The starting design was a 92-residue helical minibinder for which no settled position could be predicted on its target, an endoribonuclease from Gammaproteobacteria. All structures and outcomes here were computed, and none was checked by experiment.

Target sequence: MSSHLVMQNIEALTSPGGHYSHVVTANNMSFISGLLPLDKNGVPLTDKPIEFQINQVLENLNACLIGIKAQKTDIAQVKMYITDINEWPVVNELYAKWIGEHKPARLVAGVKELHFGSKIEIEAMVIKEQTL

Starting design: SEEMKEIFNANLKELEEDLEEYKEMVEEAGGDKEKLKKAAVYGFAFYNNLLTYMEYKPEMDEEQVKLLKKLAEEFEKAYEEFEKKEKEAENQ

This is the structural model for those sequences.
Amino acid sequence: MSSHLVMQNIEALTSPGGHYSHVVTANNMSFISGLLPLDKNGVPLTDKPIEFQINQVLENLNACLIGIKAQKTDIAQVKMYITDINEWPVVNELYAKWIGEHKPARLVAGVKELHFGSKIEIEAMVIKEQTL
Amino acid sequence: SEEMKEIFNANLKELEEDLEEYKEMVEEAGGDKEKLKKAAVYGFAFYNNLLTYMEYKPEMDEEQVKLLKKLAEEFEKAYEEFEKKEKEAENQ
Repeated sequence: MSSHLVMQNIEALTSPGGHYSHVVTANNMSFISGLLPLDKNGVPLTDKPIEFQINQVLENLNACLIGIKAQKTDIAQVKMYITDINEWPVVNELYAKWIGEHKPARLVAGVKELHFGSKIEIEAMVIKEQTL
Repeated sequence: SEEMKEIFNANLKELEEDLEEYKEMVEEAGGDKEKLKKAAVYGFAFYNNLLTYMEYKPEMDEEQVKLLKKLAEEFEKAYEEFEKKEKEAENQ
């Protein structure tokens, strides 16, 4: 029985710090691990305001899209986890600018805490056009 | 591949538009501390995005690398102007 899961790490991101891959792909569907506001050297931006953190997370998401040869319009689902739901308006404004007119399925949830003291974490599911 | 070429072209075009927006933010800020704060956030995001594309440089064609280098040079100049305005605002 051959494996149908392709596990990939994104060279533009810091290496995974635990037991996970940046992206796992099955056929034309890719599951992107939760992305934290870590820069390319793995330094957390947790001392910075939410605007810096969401921008870093979105840049990390874009790095994943490039690495799997996908575009923003291939994003099918986005899940956002925020430690202070009162900051959602700022997050939404910056996310909306980043995603443009594309409107994937979306979850926004307030959580008690995120790793490294992050204010936001985003995971995404990507579906590329299937070759027939 | 042709798919990667299209992806880089689209992303580099977006990066170019973002740089022009950053340049406008820096110019329009003058000595306004609130506008300079917004420009600082945008410039930080732009710099990190630029670093991301630098990691993908070996997969780009010659024209894409040339454009990336041009954008990096233009960003450096715009950032120097930002720093000048930030310093001037501290003296107010």

Each candidate was made from, and compared with, the best design so far, called the parent.

The first candidate carried N49S in the binder's second helix, where Asn49 had no contacts that could be reliably assigned. Under this mutation, the predicted interface became far stronger. The binder now had a defined pose, with Ser49 hydrogen-bonded to target Glu59. Serine is shorter than asparagine, and its hydroxyl probably met the carboxylate without crowding it. This candidate became the parent.

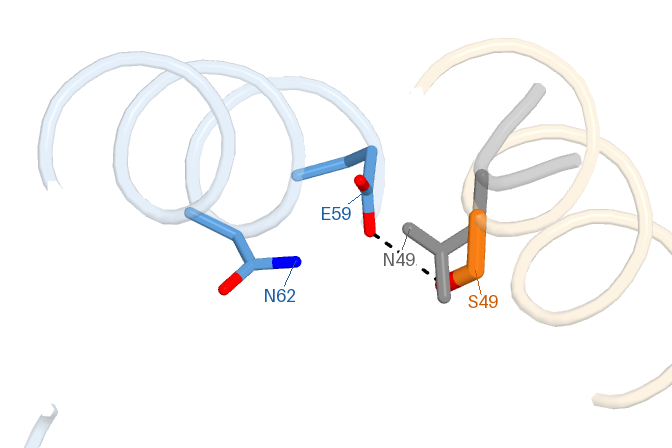
N49S is shown near target Glu59 and Asn62, with the old side chain gray, the new one orange and target residues blue. Here and below, any dashes link polar atoms that lie close in one sampled model; some don't hold up in repeat predictions, and the text doesn't count them.

Y47I and Y56R came together in the second helix. Binder Tyr47 had no stable target contact, while Tyr56 lay against target Ala12, Ile66 and Gly67 and hydrogen-bonded to the backbone of Ala63 and Gly67. So mutated, the binder was predicted to bind far less strongly, and the parent stayed. No reliable pose remained. Losing Tyr56's ring and hydroxyl is the likelier cause, though Y47I may have disturbed the binder's fold.

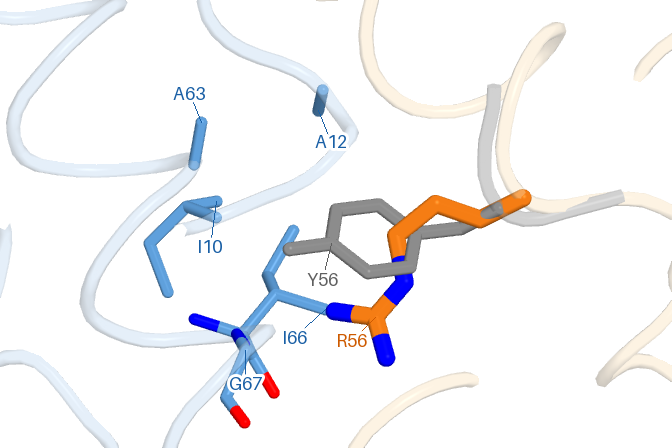
Y56R is overlaid on the parent's pose beside target Ala12, Ala63, Ile66 and Gly67.

The next candidate combined A40W and T52Y in the same helix. Binder Ala40 only grazed target Phe52, whereas binder Thr52 hydrogen-bonded to target Glu59 and rested against it and Ala63. I read the prediction as a large loss for binding. The binder again had no dependable placement, perhaps because one or both bulky rings could not fit where small side chains had been.

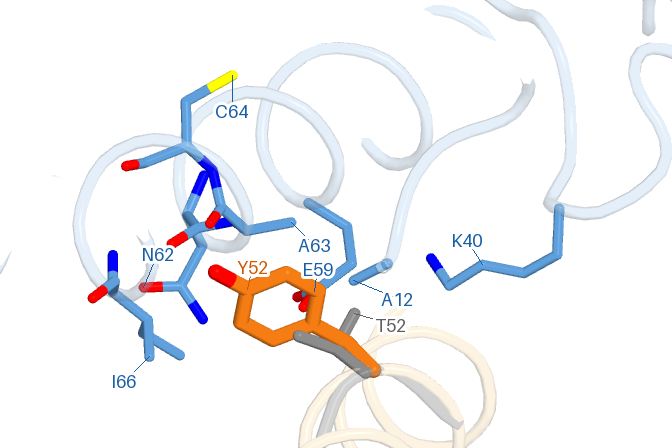
T52Y is overlaid on the parent's pose near target Glu59, Asn62, Ala63 and Ile66.

Y53L and E55A followed, also in the second helix. Binder Tyr53 hydrogen-bonded to target Asn62 and leaned on Ile66, and binder Glu55 touched target Ala12. With this pair, the modelled interface became stronger. Leu53 only brushed Ile66 and Ala55 kept the Ala12 contact, while binder Asn11, in the first helix, took up a hydrogen bond to Asn62 and packing against Ile66. Removing the tyrosine may have made room for Asn11, and alanine may better suit a nonpolar neighbour. Both mutations were carried forward.

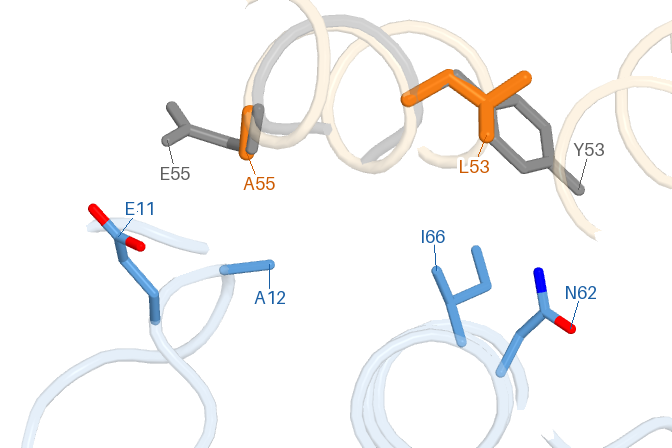
Y53L and E55A appear with target Glu11, Ala12, Asn62 and Ile66.

E3Q in the first helix was paired with V41N in the second. Binder Glu3 touched target Lys69 and formed a salt bridge with Lys128, while binder Val41 sat against target Glu51 and Phe52. With these mutations, the binder was expected to bind far less strongly, and neither was kept. Gln3 still reached Lys69 but lacked the salt bridge. Asn41 retained Glu51 and hydrogen-bonded to target Asn55, but left Phe52. One new hydrogen bond apparently could not repay the loss of a charge pair and a hydrophobic contact.

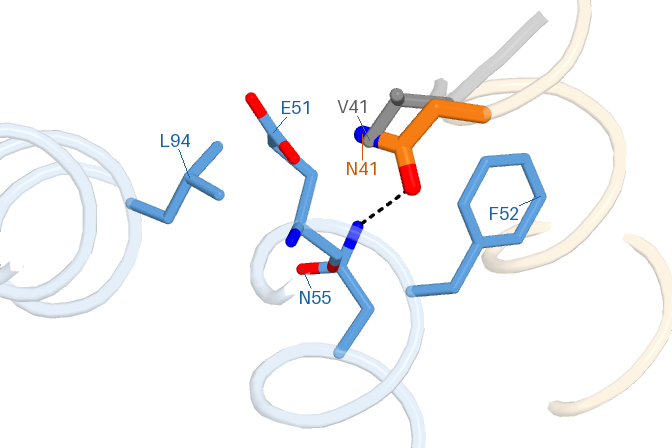
V41N is shown among target Glu51, Phe52, Asn55 and Leu94.

Then came A40E and T52M. In this parent, binder Ala40 skimmed target Phe52, and binder Thr52 hydrogen-bonded to target Lys40 and Glu59 while touching Ala63. As I see it, the pair was a predicted loss for binding. Glu40 rested on Phe52, and Met52 traded the hydrogen bonds for contact with target Asn62, Ala63 and Ile66. Binder Ala55 lost target Ala12, and binder Tyr56 lost its hydrogen bonds to the target backbone, suggesting that the longer methionine displaced this end of the helix.

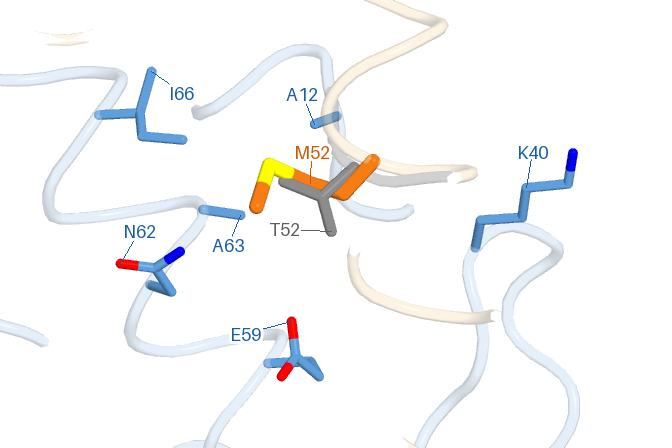
T52M appears with target Lys40, Glu59, Asn62, Ala63 and Ile66.

Another candidate carried N11D and K37E. Binder Asn11 engaged target Asn62 and Ile66, while Lys37, in the binder's second helix, had no lasting target contact. Under these mutations, the computed interface became far weaker. Asp11 scarcely reached either partner, Glu37 stayed out of contact, and binder Ile7 came away from Ile66. Aspartate lacks asparagine's hydrogen-bond donor and is costly to bury beside a hydrocarbon, although the charge reversal at position 37 may also have mattered.

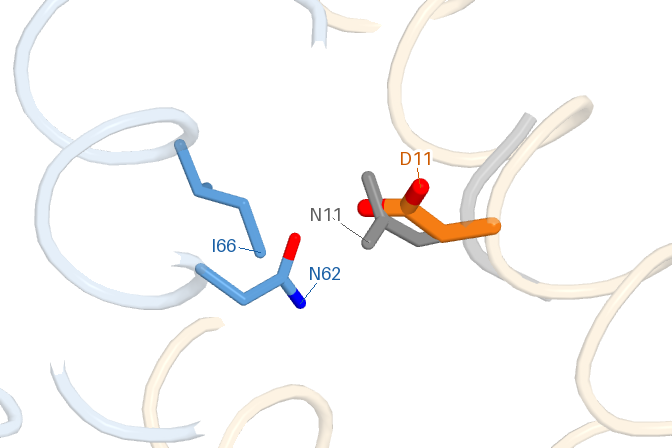
N11D is shown beside target Asn62 and Ile66.

F44Y in the second helix came with K69E in the third. Binder Phe44 nestled against target Leu45, Phe52 and Asn55, and the binder's own Lys69 had no regular target partner. Mutated this way, the binder was predicted to bind about as strongly, and the parent was retained. Tyr44 kept Leu45 and Phe52 but not Asn55, and Glu69 remained uninvolved. The ring's hydrophobic contacts were probably what counted.

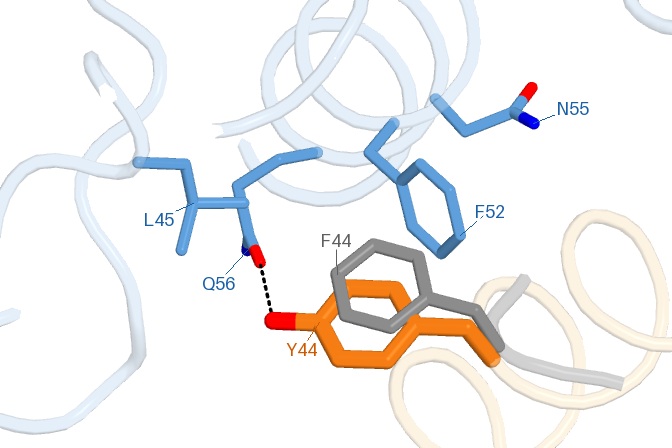
F44Y appears with target Leu45, Phe52, Asn55 and Gln56.

Next were F8L and V41Y. Binder Phe8, in the first helix, lightly touched target Ile66, and binder Val41 lay on target Glu51 and Phe52. To my eye, the prediction showed a gain for binding. Leu8 remained marginal, whereas Tyr41 kept valine's partners and added target Asn55 and Leu94. Binder Met4 also settled against Ile66. The larger ring plausibly covered surface that valine could not reach, while the smaller leucine may have let the first helix shift. This candidate became the parent.

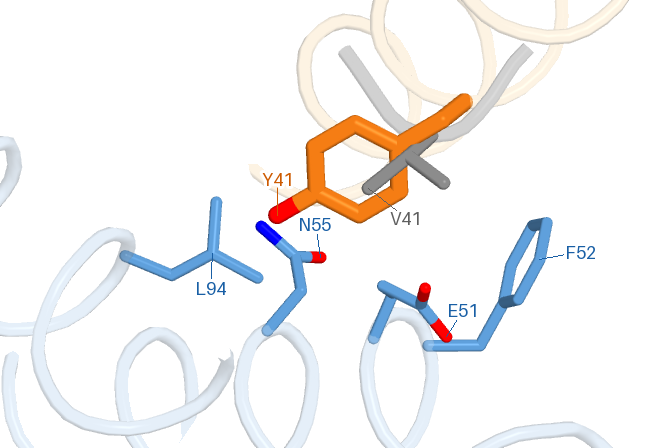
V41Y is shown among target Glu51, Phe52, Asn55 and Leu94.

I7Y was tried alone. Binder Ile7, in the first helix, fitted against target Ile66, Lys69 and Ala70. Under I7Y, the predicted interface became far weaker. Tyr7 kept Lys69 and Ala70, reached target Gln71 and hydrogen-bonded to the Lys69 backbone, but it lost Ile66, and binder Glu3's salt bridge to target Lys128 disappeared. Tyrosine was probably too long for this site, so its new contacts came at the expense of more useful ones.

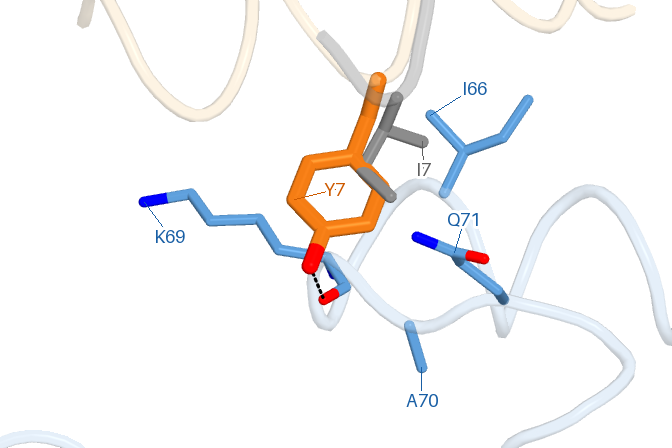
I7Y appears with target Ile66, Lys69, Ala70 and Gln71.

M4E was then combined with Y41V. Binder Met4 touched target Ile66 and Lys69, and binder Tyr41 spanned target Glu51, Phe52, Asn55 and Leu94. With both changed, the binder was expected to bind far less strongly. Glu4 kept only Lys69, and Val41 only Glu51 and Phe52. Binder Phe44 and Asn48 lost target Asn55, although binder Ala45 gained it and binder Ile7 reached target Gln71. Both helices had given up hydrophobic contact, which likely explains the result.

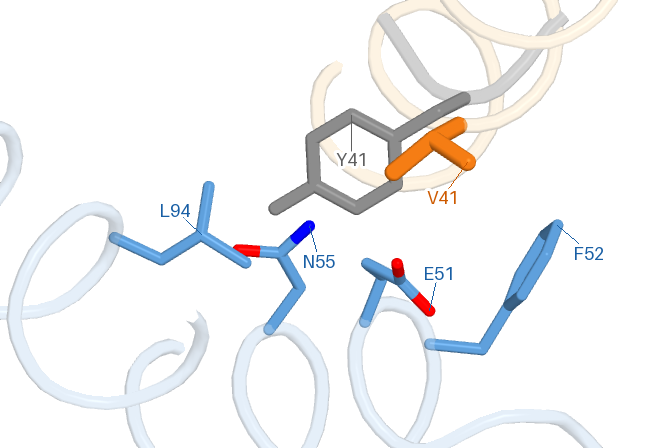
Y41V is shown with target Glu51, Phe52, Asn55 and Leu94.

Y41V was also paired with N48T. Binder Tyr41 had the contacts just described, and Asn48, further along the second helix, hydrogen-bonded to target Asn55 and Gln56 and lay against Glu59. I take this pair as a predicted loss for binding. Val41 again covered only Glu51 and Phe52, Thr48 touched Glu59 without the hydrogen bonds, and binder Ala45 moved against Asn55. Both replacements probably lacked reach, though their effects could not be separated.

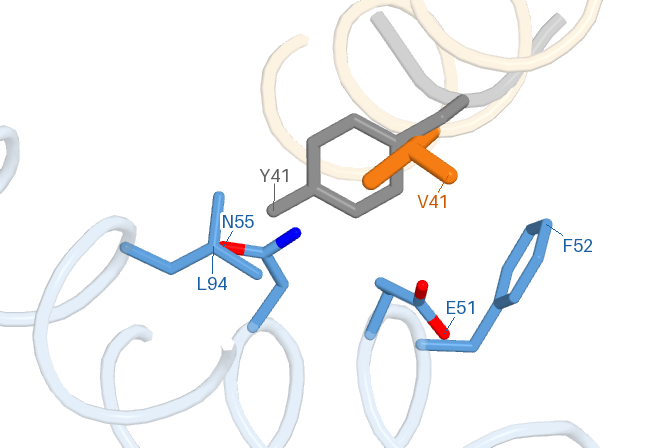
Y41V is drawn beside target Glu51, Phe52, Asn55 and Leu94.

S1A and A45E altered two light contacts, those of the binder's terminal Ser1 with target Lys69 and its second-helix Ala45 with target Asn55. Under the pair, the modelled interface became weaker. Ala1 had no persistent contact, Glu45 pressed on Asn55, and the salt bridge between binder Glu21 and target Lys97 was lost. The added carboxylate may have disturbed that charge pair.

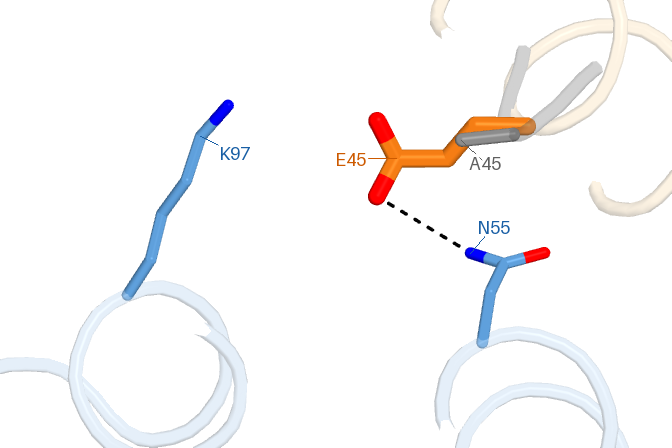
A45E appears with target Asn55 and Lys97.

F44S replaced the binder ring that lay against target Leu45, Phe52 and Asn55. With this mutation, the binder was predicted to bind less strongly. Ser44 touched only Phe52, and binder Tyr41 and Asn48 lost their hold on Asn55 as binder Ala45 met it. The ring therefore seemed both to cover a hydrophobic patch and to help position its neighbours.

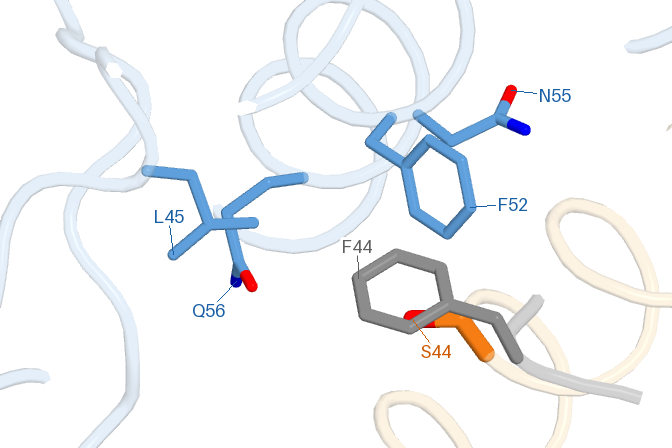
F44S is shown with target Leu45, Phe52, Asn55 and Gln56.

F44H and T52D changed that same ring together with binder Thr52, which hydrogen-bonded to target Glu59 and touched Ala63. In my reading, the computed result was a large loss for binding. No trustworthy pose remained to explain it. Aspartate would be expected to repel Glu59, and histidine is more polar than phenylalanine, so either could have contributed.

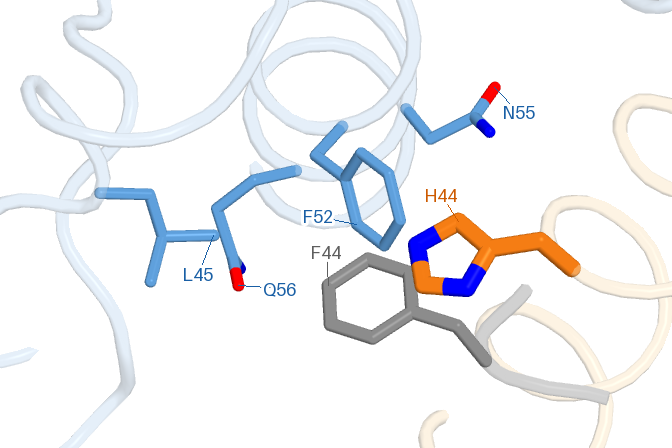
F44H is overlaid on the parent's pose near target Leu45, Phe52, Asn55 and Gln56.

Y42F and F44M both fell in the second helix, where binder Tyr42 rested on target Lys97 and binder Phe44 on target Leu45, Phe52 and Asn55. Under these mutations, the predicted interface became far weaker. Phe42 kept Lys97, but Met44 missed Leu45, and binder Asn48 lost target Gln56 and Glu59. Flexible methionine may have been a poor substitute for a flat ring, though the contacts do not fully explain the size of the drop.

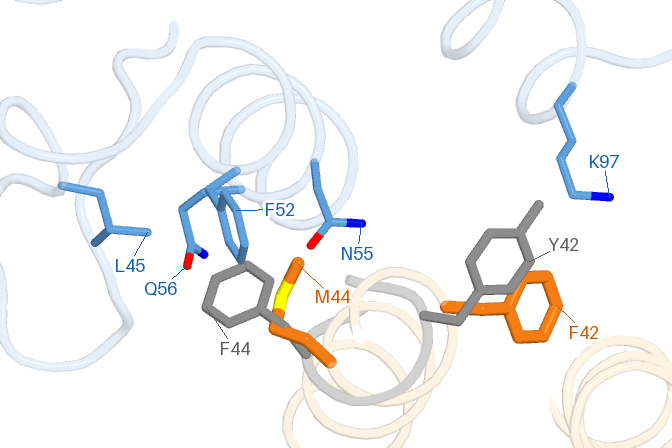
Y42F and F44M appear with target Leu45, Phe52, Asn55, Gln56 and Lys97.

The best design overall carried F8L, V41Y, N49S, Y53L and E55A. It had a confidently predicted interface and ranked far above the start.

Final design: SEEMKEILNANLKELEEDLEEYKEMVEEAGGDKEKLKKAAYYGFAFYNSLLTLMAYKPEMDEEQVKLLKKLAEEFEKAYEEFEKKEKEAENQ

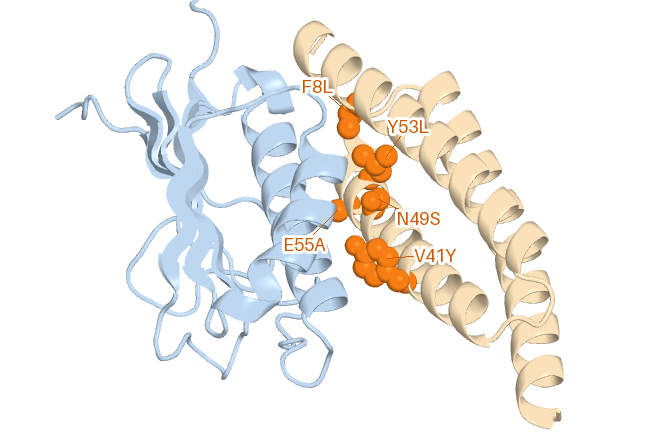
The final complex is shown with the target pale blue, the binder pale orange and side chains that differ from the start as orange spheres.

Against this target, the predictions favored a second helix with aromatic anchors on either side of a polar centre. On one side, binder Tyr41 and a phenylalanine or tyrosine at position 44 covered the patch formed by target Leu45, Phe52 and Leu94. On the other, binder Tyr56 lay against target Ala12 and Ile66 and bonded to the nearby backbone. Between them, the binder's compact, uncharged Asn48, Ser49 and Thr52 supplied hydrogen bonds to target Asn55, Gln56 and Glu59. From the first helix, the predictions favored aliphatic Met4 and Ile7 against target Ile66 and a neutral Asn11 beside target Asn62. Binder Glu3, Glu14 and Glu21 paired with target Lys128, Lys72 and Lys97, respectively.

The predictions disfavored asparagine at binder position 49, tyrosine at 7 and serine at 44. With less certainty, because these mutations came in pairs, they also argued against bulk or negative charge at 52, acids at 4, 11 or 45, smaller side chains at 41, methionine or histidine at 44, and giving up Glu3, Asn48 or Tyr56.